Target, the putative bacterial mRNA interferase YoeB: MEEKQPTFEIIYSKEFFSDLKIHKQSGNKQILKKIDTFLDELEETPTKGTGQTEPLKGYGERNVYSKRINGKHRFIYEVFEEEKKVEVLSAFGHYNDK

Starting antibody Fv: VH: QVQLQESGPGLVKPSETLSLTCTVSGGSLSEDNLLVGWIRQPPGKGLEWIGSILVYGLSSYNPSLKSRVTISVDTSKNQFSLKMNSMTAADTAVYYCARGYWKVSDRINSSSDPAFEYWGQGTLVTVSS VL: QSALTQPPSVSGAPGQRVAISCTGSSANIRAGFSVHWYQQLPRTAPKLLIYGNNKRPSGVPDRFSGSQSGTSASLVITGLQPEDEADYFCQSLEGSRSPGVFGTGTKVTVL

This is the structural model for those sequences.
């Protein structure tokens, strides 16, 4: 029978939706596929998984993480362990880049 | 006010591909968090979700149908579509298009809340030789 | 595929209260995801009746209310009227990204 329930609700920032639009209009299907994979991982294990998942420093008490989409782009999200939520903050560009 | 209208064939032969189009009026398909989808209802039975797509690319499909279903969006025509391959008599149903929004978060005070707020009137598709 | 479980039918006389349960699994309602309700009048498209567990869209009478306890959800109709005779479906996310789990449907009959 099905085993693992999702443990986290994914919620999306306005910036993330704008980033999706940019990637869709650029026609890069590999980027959208990678984002899709990351979203599946966030449901179960938001602090682990593919994309060289790492916590980001400089956010104080916020639990912000990064996954690598490719050389230019990162997938940035915040984990709210007690609320069982993950907020996807962005999926375009590199933090501290440009 | 937003209205949705399905169009396409009412009769499809077994093994052929169903193509349906949903035309949206009184609103646009250009909002970043807009969710559109298709739901069907066999005669006398309940609602079965076929699939949904954020208009800019995140899609999900009913696992039992996923291998033969594609949903696409044409924002310039204010339309979205359903393509379903390999139709059988079991696919005879009323097909509805629908739309709603994936809620934009305001940090931890938000929740996911995607409901289908607007529905088309439905179109009966019969699969028969 | 998992479906949300509803009783096949409920009935009441005009003016009475009826309740419809919606029971899910660990992948949907017990995971804490919101439940939405749709009314489908005979030979018409479904209409959103309740969203986010307990919110009414504009135009839905306050005799319709919803709740969720974390193990199931409920739709309550008070002051039952003949025009409430319809099919009612609950809906929830399946996993955090799929909006597509519908209930099995409940026929409300007004006696």
């Amino acid at each position: 029978m099905e085993e693992k329930q999702p443990t986290f609700e994914i919620i999306y920032s306005k910036e993330f939706f704008s980033d999706l639009k940019i990637h869709k209009q650029s026609g890069n299907k590999q980027i959208l596929k990678k984002i899709d994979t990351f979203l599946d991982e966030l449901e179960e294990t938001p602090t682990k998984g593919t994309g060289q998942t790492e916590p980001l420093k400089g956010y104080g008490e916020r639990n912000v993480y990064s996954k690598r989409i490719n050389g230019k782009h990162r997938f940035i999200y915040e984990v709210f362990e007690e609320e069982k939520k993950v907020e996807v903050l962005s999926a375009f560009g590199h933090y501290n880049d440009k | 006010q937003v209205q949705l209208q399905e169009s396409g064939p009412g009769l499809v032969k077994p093994s052929e591909t169903l193509s349906l189009t949903c035309t949206v009026s009184g609103g646009s398909l250009s909002e970043d968090n807009l969710l559109v989808g298709w739901i069907r209802q066999p005669p006398g039975k309940g609602l079965e979700w076929i699939g949904s797509i954020l208009v800019y690319g995140l899609s999900s499909y009913n696992p039992s149908l996923k291998s033969r279903v594609t949903i696409s969006v044409d924002t310039s025509k204010n339309q979205f579509s359903l393509k379903m391959n390999s139709m059988t008599a079991a696919d005879t149903a009323v097909y509805y298009c629908a739309r709603g929004y994936w809620k934009v978060s305001d940090r931890i005070n938000s929740s996911s809340d995607p409901a289908f707020e607007y529905w088309g009137q439905g179109t009966l598709v019969t699969v028969s030789s | 595929q998992s479906a949300l479980t509803q009783p096949p039918s409920v009935s009441g006389a005009p003016g009475q209260r009826v309740a419809i349960s919606c029971t899910g699994s660990s992948a949907n309602i017990r995971a804490g995801f919101s439940v939405h309700w749709y009314q489908q009048l005979p030979r018409t498209a479904p209409k959103l009746l309740i969203y986010g567990n307990n919110k009414r869209p504009s135009g839905v009478p306050d005799r319709f209310s919803g709740s969720q306890s974390g193990t199931s959800a409920s739709l309550v109709i008070t002051g039952l009227q003949p025009e409430d005779e319809a099919d009612y479906f609950c809906q929830s996310l399946e996993g955090s990204r799929s909006p597509g789990v519908f209930g099995t449907g409940t026929k409300v009959t007004v006696l």

The site spans a helical face (F16, F17, L20, K21, K24), an acidic patch around L39 (D36, D40, E43) and a sheet (E9 to Y12, F80, K85, E87). Binder residues carry H: or L: for the heavy or light chain, and target residues have no prefix. Numbering is sequential along each chain. All structures and outcomes here come from computation, not experiment. Each candidate is compared with the parent, the best design so far, and its substitutions are kept only if it becomes the new parent.

Problem. H:W102 in CDR-H3 lies against Y12 and F17, and L:F33 in CDR-L1 against E9. What do H:W102V and L:F33H do?

Solution. The candidate underperforms in silico. Histidine still meets E9, but valine reaches only Y12, and H:I108 loses its hold on the sheet. The large indole is probably needed to span both target rings.

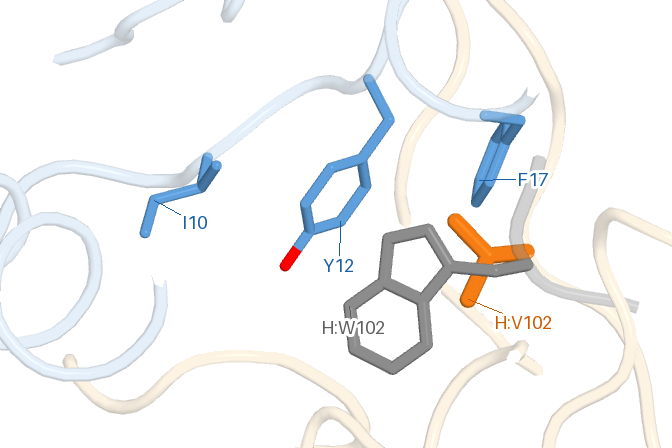
H:W102V near I10, Y12 and F17, with the old side chain gray, the new one orange and the target blue. Each close-up shows one of several predicted models, with close polar atoms joined by dashes; the description keeps to bonds found in a majority of the models.

Problem. H:S111 grazes the sheet, while L:R97 in CDR-L3 forms salt bridges with D36 and D40. How do H:S111H and L:R97Y fare?

Solution. They are predicted to be damaging. No reliable pose emerges, but tyrosine cannot supply the positive charge that plausibly anchors this loop.

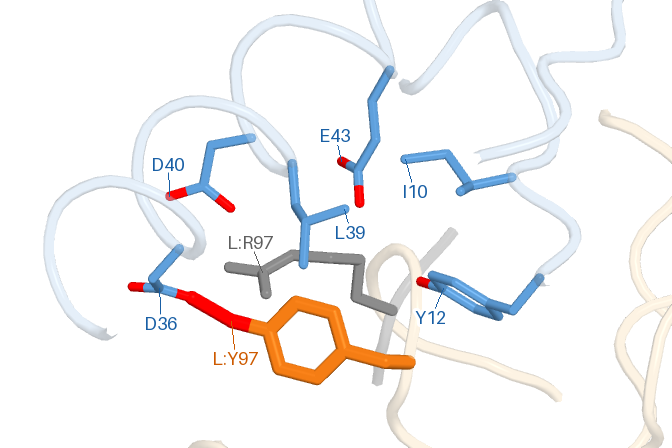
L:R97Y near D36, L39, D40 and E43.

Problem. H:S105 hydrogen-bonds to E87 and the Y12 backbone. What follows from H:S105D, with H:W102D at the Y12 and F17 rings and L:F33S beside E9?

Solution. The candidate underperforms badly in silico, and its placement is uncertain. Likely liabilities are the two lost aromatic side chains and a carboxylate facing E87.

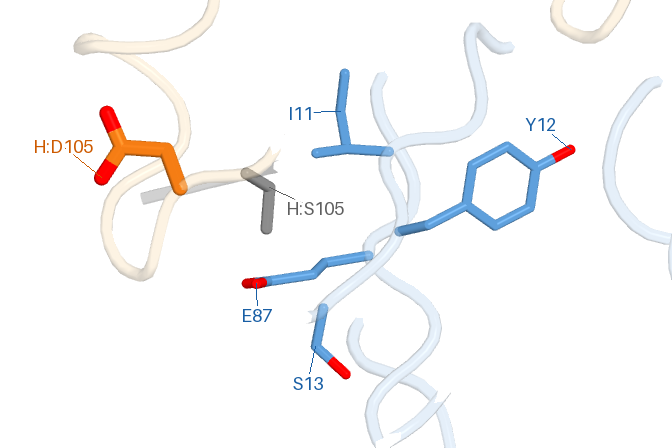
H:S105D near I11, Y12, S13 and E87.

Problem. H:K103 skims Y12 and F17, and H:V104 rests on K14 and F17. What about H:K103P with H:V104I?

Solution. The pair is predicted to stabilize the complex, giving a new parent. Both positions keep their partners. Proline may stiffen CDR-H3 while isoleucine adds nonpolar surface against F17.

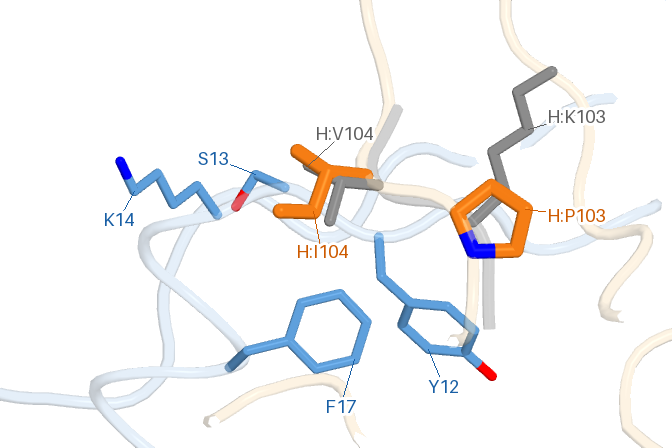
H:V104I and H:K103P near Y12, K14 and F17.

Problem. H:N33 in CDR-H1 touches F17, H:Y56 in CDR-H2 covers K21 and K24, and L:E94 sits by E3. How do H:N33F, H:Y56Q and L:E94Y compare?

Solution. Strong destabilization is predicted. The phenylalanine meets K14 and F17, but H:D32 and H:I104 lose F17, which suggests crowding. Glutamine retains only K24, and tyrosine hardly reaches E3.

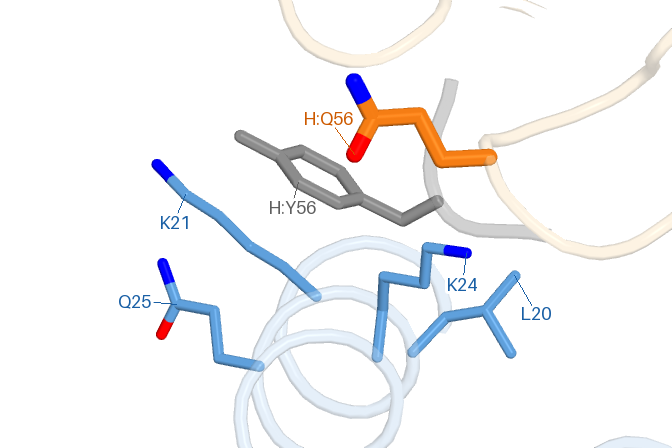
H:Y56Q near L20, K21 and K24.

Problem. H:L58 in CDR-H2 nestles among F16, L20 and L39. What happens when H:L58V joins H:N33L, next to F17?

Solution. This candidate falls far behind the parent in silico, with no dependable pose. Valine may be too short for the hydrophobic patch, and H:33 may again resist a larger nonpolar group.

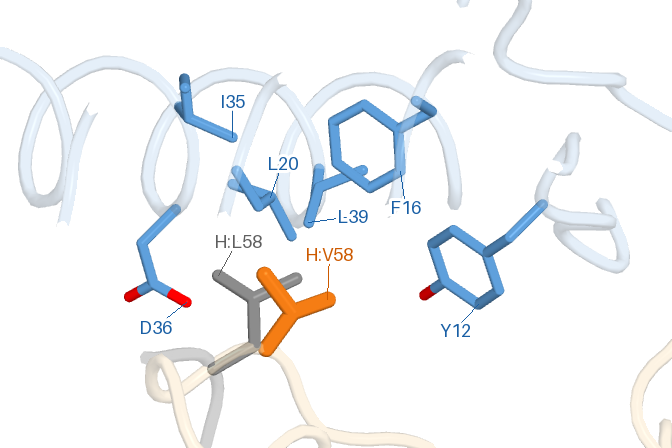
H:L58V near F16, L20, I35 and L39.

Problem. H:S112 hydrogen-bonds to E9, which L:F33 also contacts. What is the effect of H:S112D and L:F33Y?

Solution. They are predicted to be advantageous and are carried forward. Aspartate makes no lasting contact, tyrosine stays on E9, and H:I108 gains I11. A slight loop adjustment may help, though neither substitution can be credited alone.

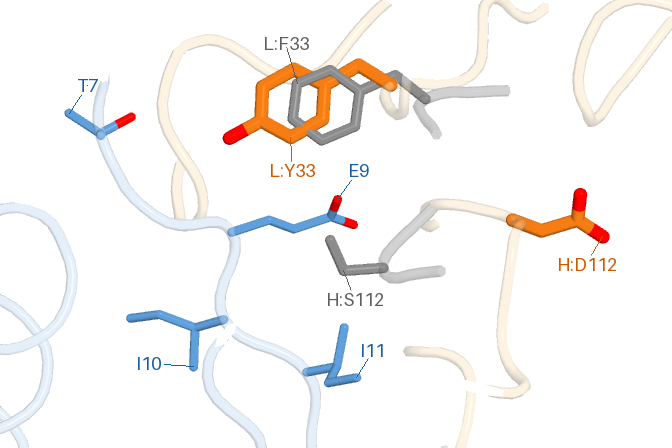
L:F33Y and H:S112D near E9, I10 and I11.

Problem. H:D32 contacts F17 and S18 and pairs with K21. H:R107 pairs with E78 and touches R62, F80 and E87, while H:D113 lies near E9. Where do H:D32E, H:R107K and H:D113P lead?

Solution. The set is predicted to destabilize the complex. Both salt bridges disappear, lysine merely brushes I11, and H:S105 loses its bond to E87. A looser grip on the sheet may outweigh removing the like charge near E9.

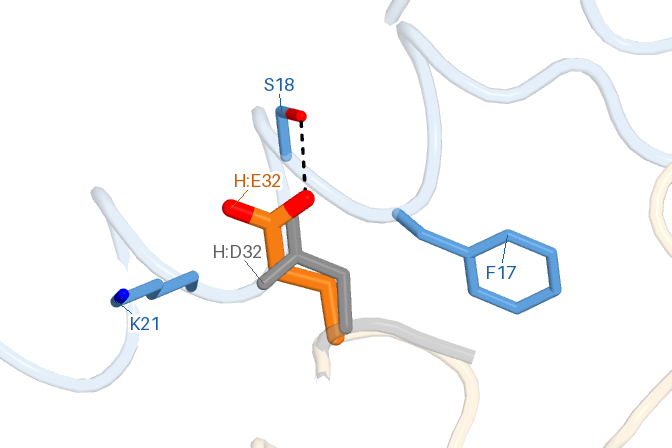
H:D32E near F17, S18 and K21.

Problem. H:I108 lies across I11, F80, E83 and K85. What comes of H:I108R, combined with H:D32G and H:Y56F, both at residues contacting K21?

Solution. The candidate outperforms in silico and becomes the parent. Arginine keeps F80, forms a salt bridge with E83 and bonds to E87 through its backbone. Phenylalanine adds L20, and H:L58 gains I35. Charge matching and fuller hydrophobic packing probably compensate for the polar contacts glycine gives up.

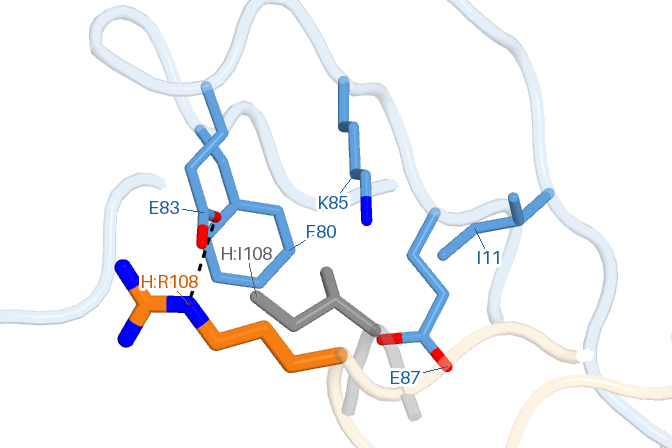
H:I108R near F80, E83, K85 and E87.

Problem. H:G32 just reaches F17, and H:R107 and H:R108 pair with E78 and E83. How does the complex respond to H:G32F, H:R107E and H:R108W?

Solution. The predicted damage is large. Phenylalanine settles on F17, but the other two positions disengage and H:S105 loses backbone bonds. This acidic part of the sheet appears to favor a positive loop.

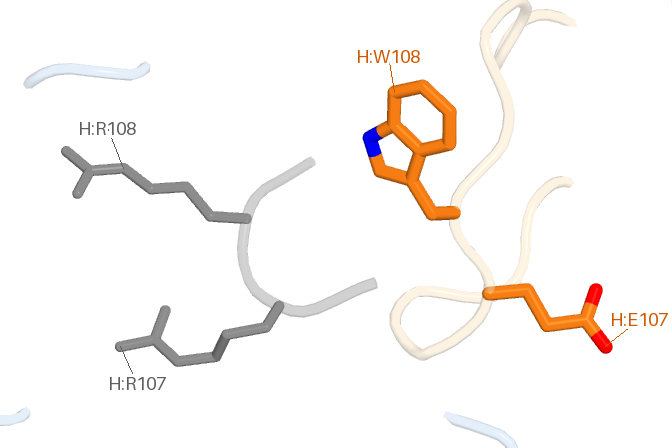
H:R108W and H:R107E, with the old binder laid onto the new pose and no target residue close enough to draw.

Problem. H:S30 and H:S59 make only glancing contact with K21 and D36, respectively. What do H:S30E and H:S59I bring?

Solution. The pair underperforms in silico. Glutamate gains a salt bridge with K21, but isoleucine finds no partner and neighboring H:L58 loses I35 and D36. That packing seems worth more than the added ion pair.

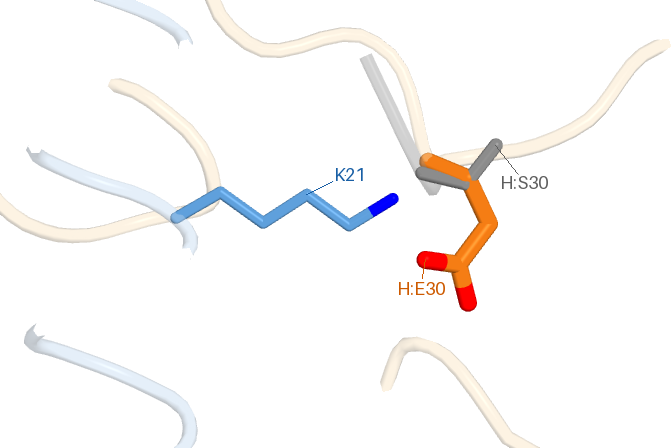
H:S30E near K21.

Problem. H:I104 sits on K14 and F17, H:D106 grazes E87, and L:E94 now has no lasting contact. What results from H:I104Y, H:D106K and L:E94D?

Solution. They are predicted to be highly damaging. Tyrosine keeps both partners and the other two stay clear of the target, while H:S105 and H:R108 lose hydrogen bonds. The bulky ring or the charge reversal may distort CDR-H3.

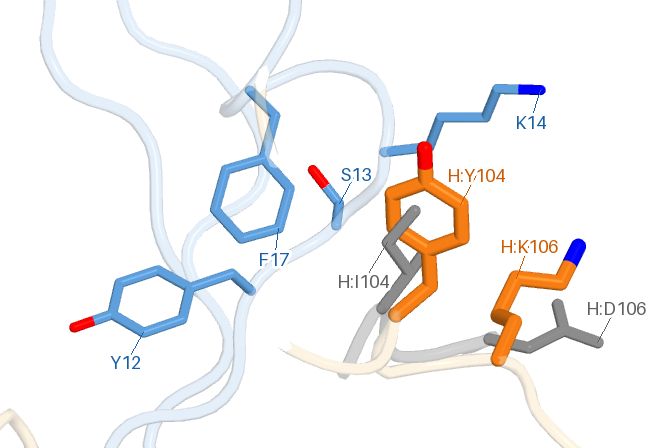
H:I104Y and H:D106K near Y12, K14 and F17.

Problem. H:Y101, H:D112 and L:I29 have no stable target contacts. What do H:Y101R, H:D112G and L:I29V change?

Solution. The combination is predicted to be advantageous and is kept as the parent. None of the new residues engages the target, so contacts do not explain the gain. Loop shape or a more positive charge might contribute.

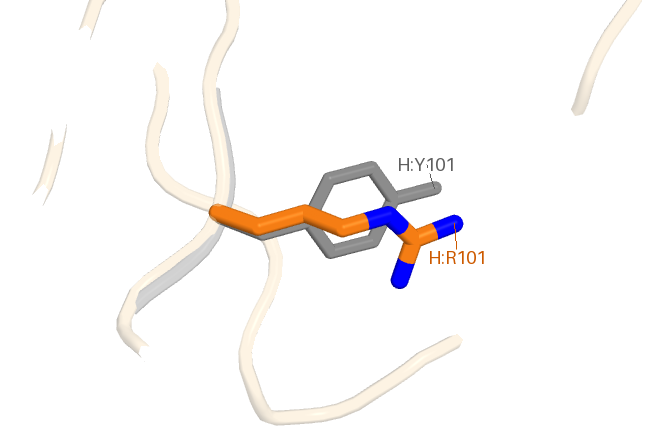
H:Y101R, with no target residue close enough to draw.

Problem. H:L54 touches F17, L:S26 touches Q5, and L:R97 bridges D36 and D40. What is the verdict on H:L54S, L:S26G and L:R97K?

Solution. Together they are predicted to destabilize the complex greatly. Serine and glycine lose contact, lysine misses D40, and H:L58 gives up F16, I35 and D36. Arginine's broad guanidinium probably serves the two acids better.

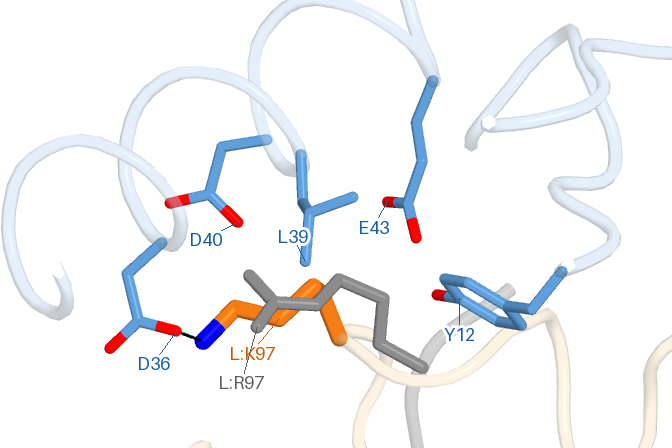
L:R97K near D36, L39 and D40.

Problem. H:S59, H:R107 and L:A27 now only skim D36, E87 and P6, respectively. How do H:S59R, H:R107K and L:A27Y perform?

Solution. The parent outperforms this candidate in silico. Tyrosine gains K4 and Q5 and the other two contacts remain marginal, leaving the decline unexplained.

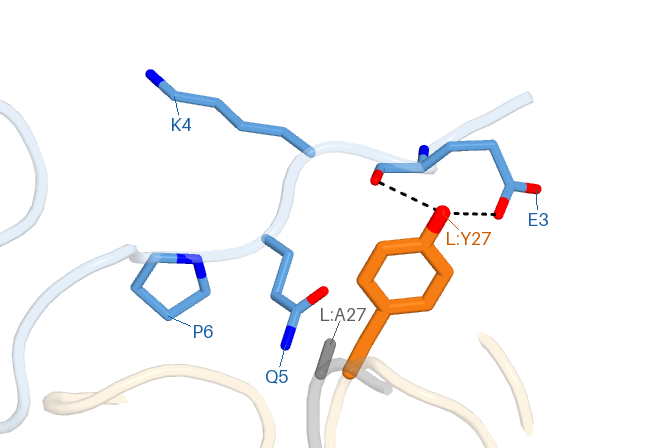
L:A27Y near K4, Q5 and P6.

Problem. H:F56 covers L20, K21 and K24, and H:L58 contacts F16, L20, I35, D36 and L39. What happens with H:F56I and H:L58Y?

Solution. A large loss of stability is predicted. Isoleucine misses K24, and tyrosine hydrogen-bonds to D36 but abandons all four hydrophobic partners. This patch apparently suits leucine's size and shape.

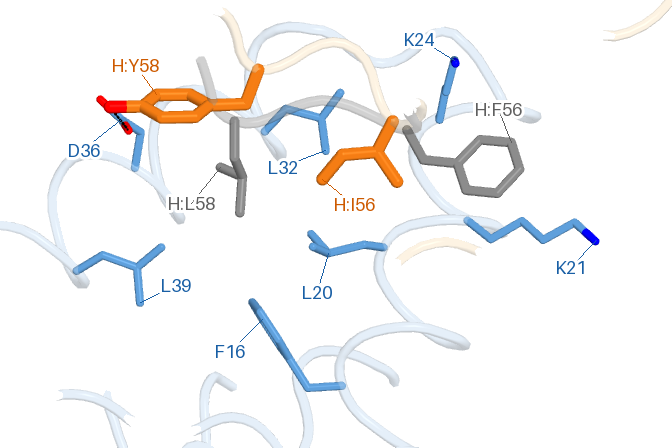
H:L58Y and H:F56I near F16, L20, K24, D36 and L39.

The best design overall carries H:D32G, H:Y56F, H:Y101R, H:K103P, H:V104I, H:I108R, H:S112G, L:I29V and L:F33Y. It far outperforms the start in silico, with a confidently modelled interface.

Final sequence: VH: QVQLQESGPGLVKPSETLSLTCTVSGGSLSEGNLLVGWIRQPPGKGLEWIGSILVFGLSSYNPSLKSRVTISVDTSKNQFSLKMNSMTAADTAVYYCARGRWPISDRRNSSGDPAFEYWGQGTLVTVSS VL: QSALTQPPSVSGAPGQRVAISCTGSSANVRAGYSVHWYQQLPRTAPKLLIYGNNKRPSGVPDRFSGSQSGTSASLVITGLQPEDEADYFCQSLEGSRSPGVFGTGTKVTVL

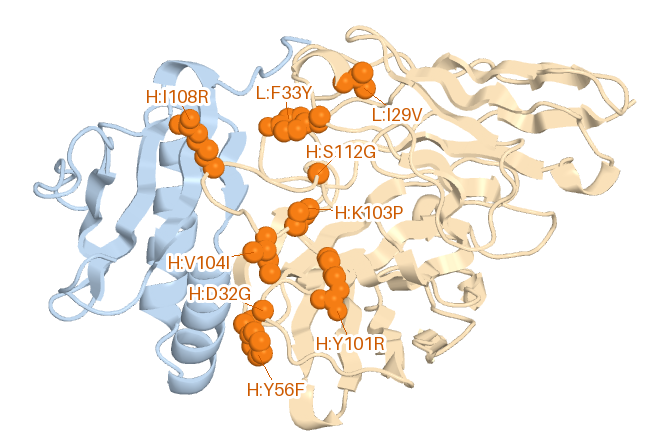
The whole final complex, with the target pale blue, the binder pale orange and side chains that differ from the start as orange spheres.

Substitutions always came in groups, so preferences at single positions are inferences. On the helical face, the predictions favor well-fitted hydrophobic side chains: H:L54, H:W102 and H:I104 around F17, an aromatic H:56 over L20, K21 and K24, and leucine at H:58 among F16, L20, I35 and L39. Along the sheet, they favor a small hydroxyl at H:105 for the Y12 backbone and E87, arginine at H:108 for E83, and an aromatic L:33 against E9. The acids D36 and D40 appear best served by L:R97.

The predictions disfavor acidic substitutions at H:105 or H:107, larger side chains at H:33, shrinking H:W102, and trading the packing of H:L58 for a new polar contact.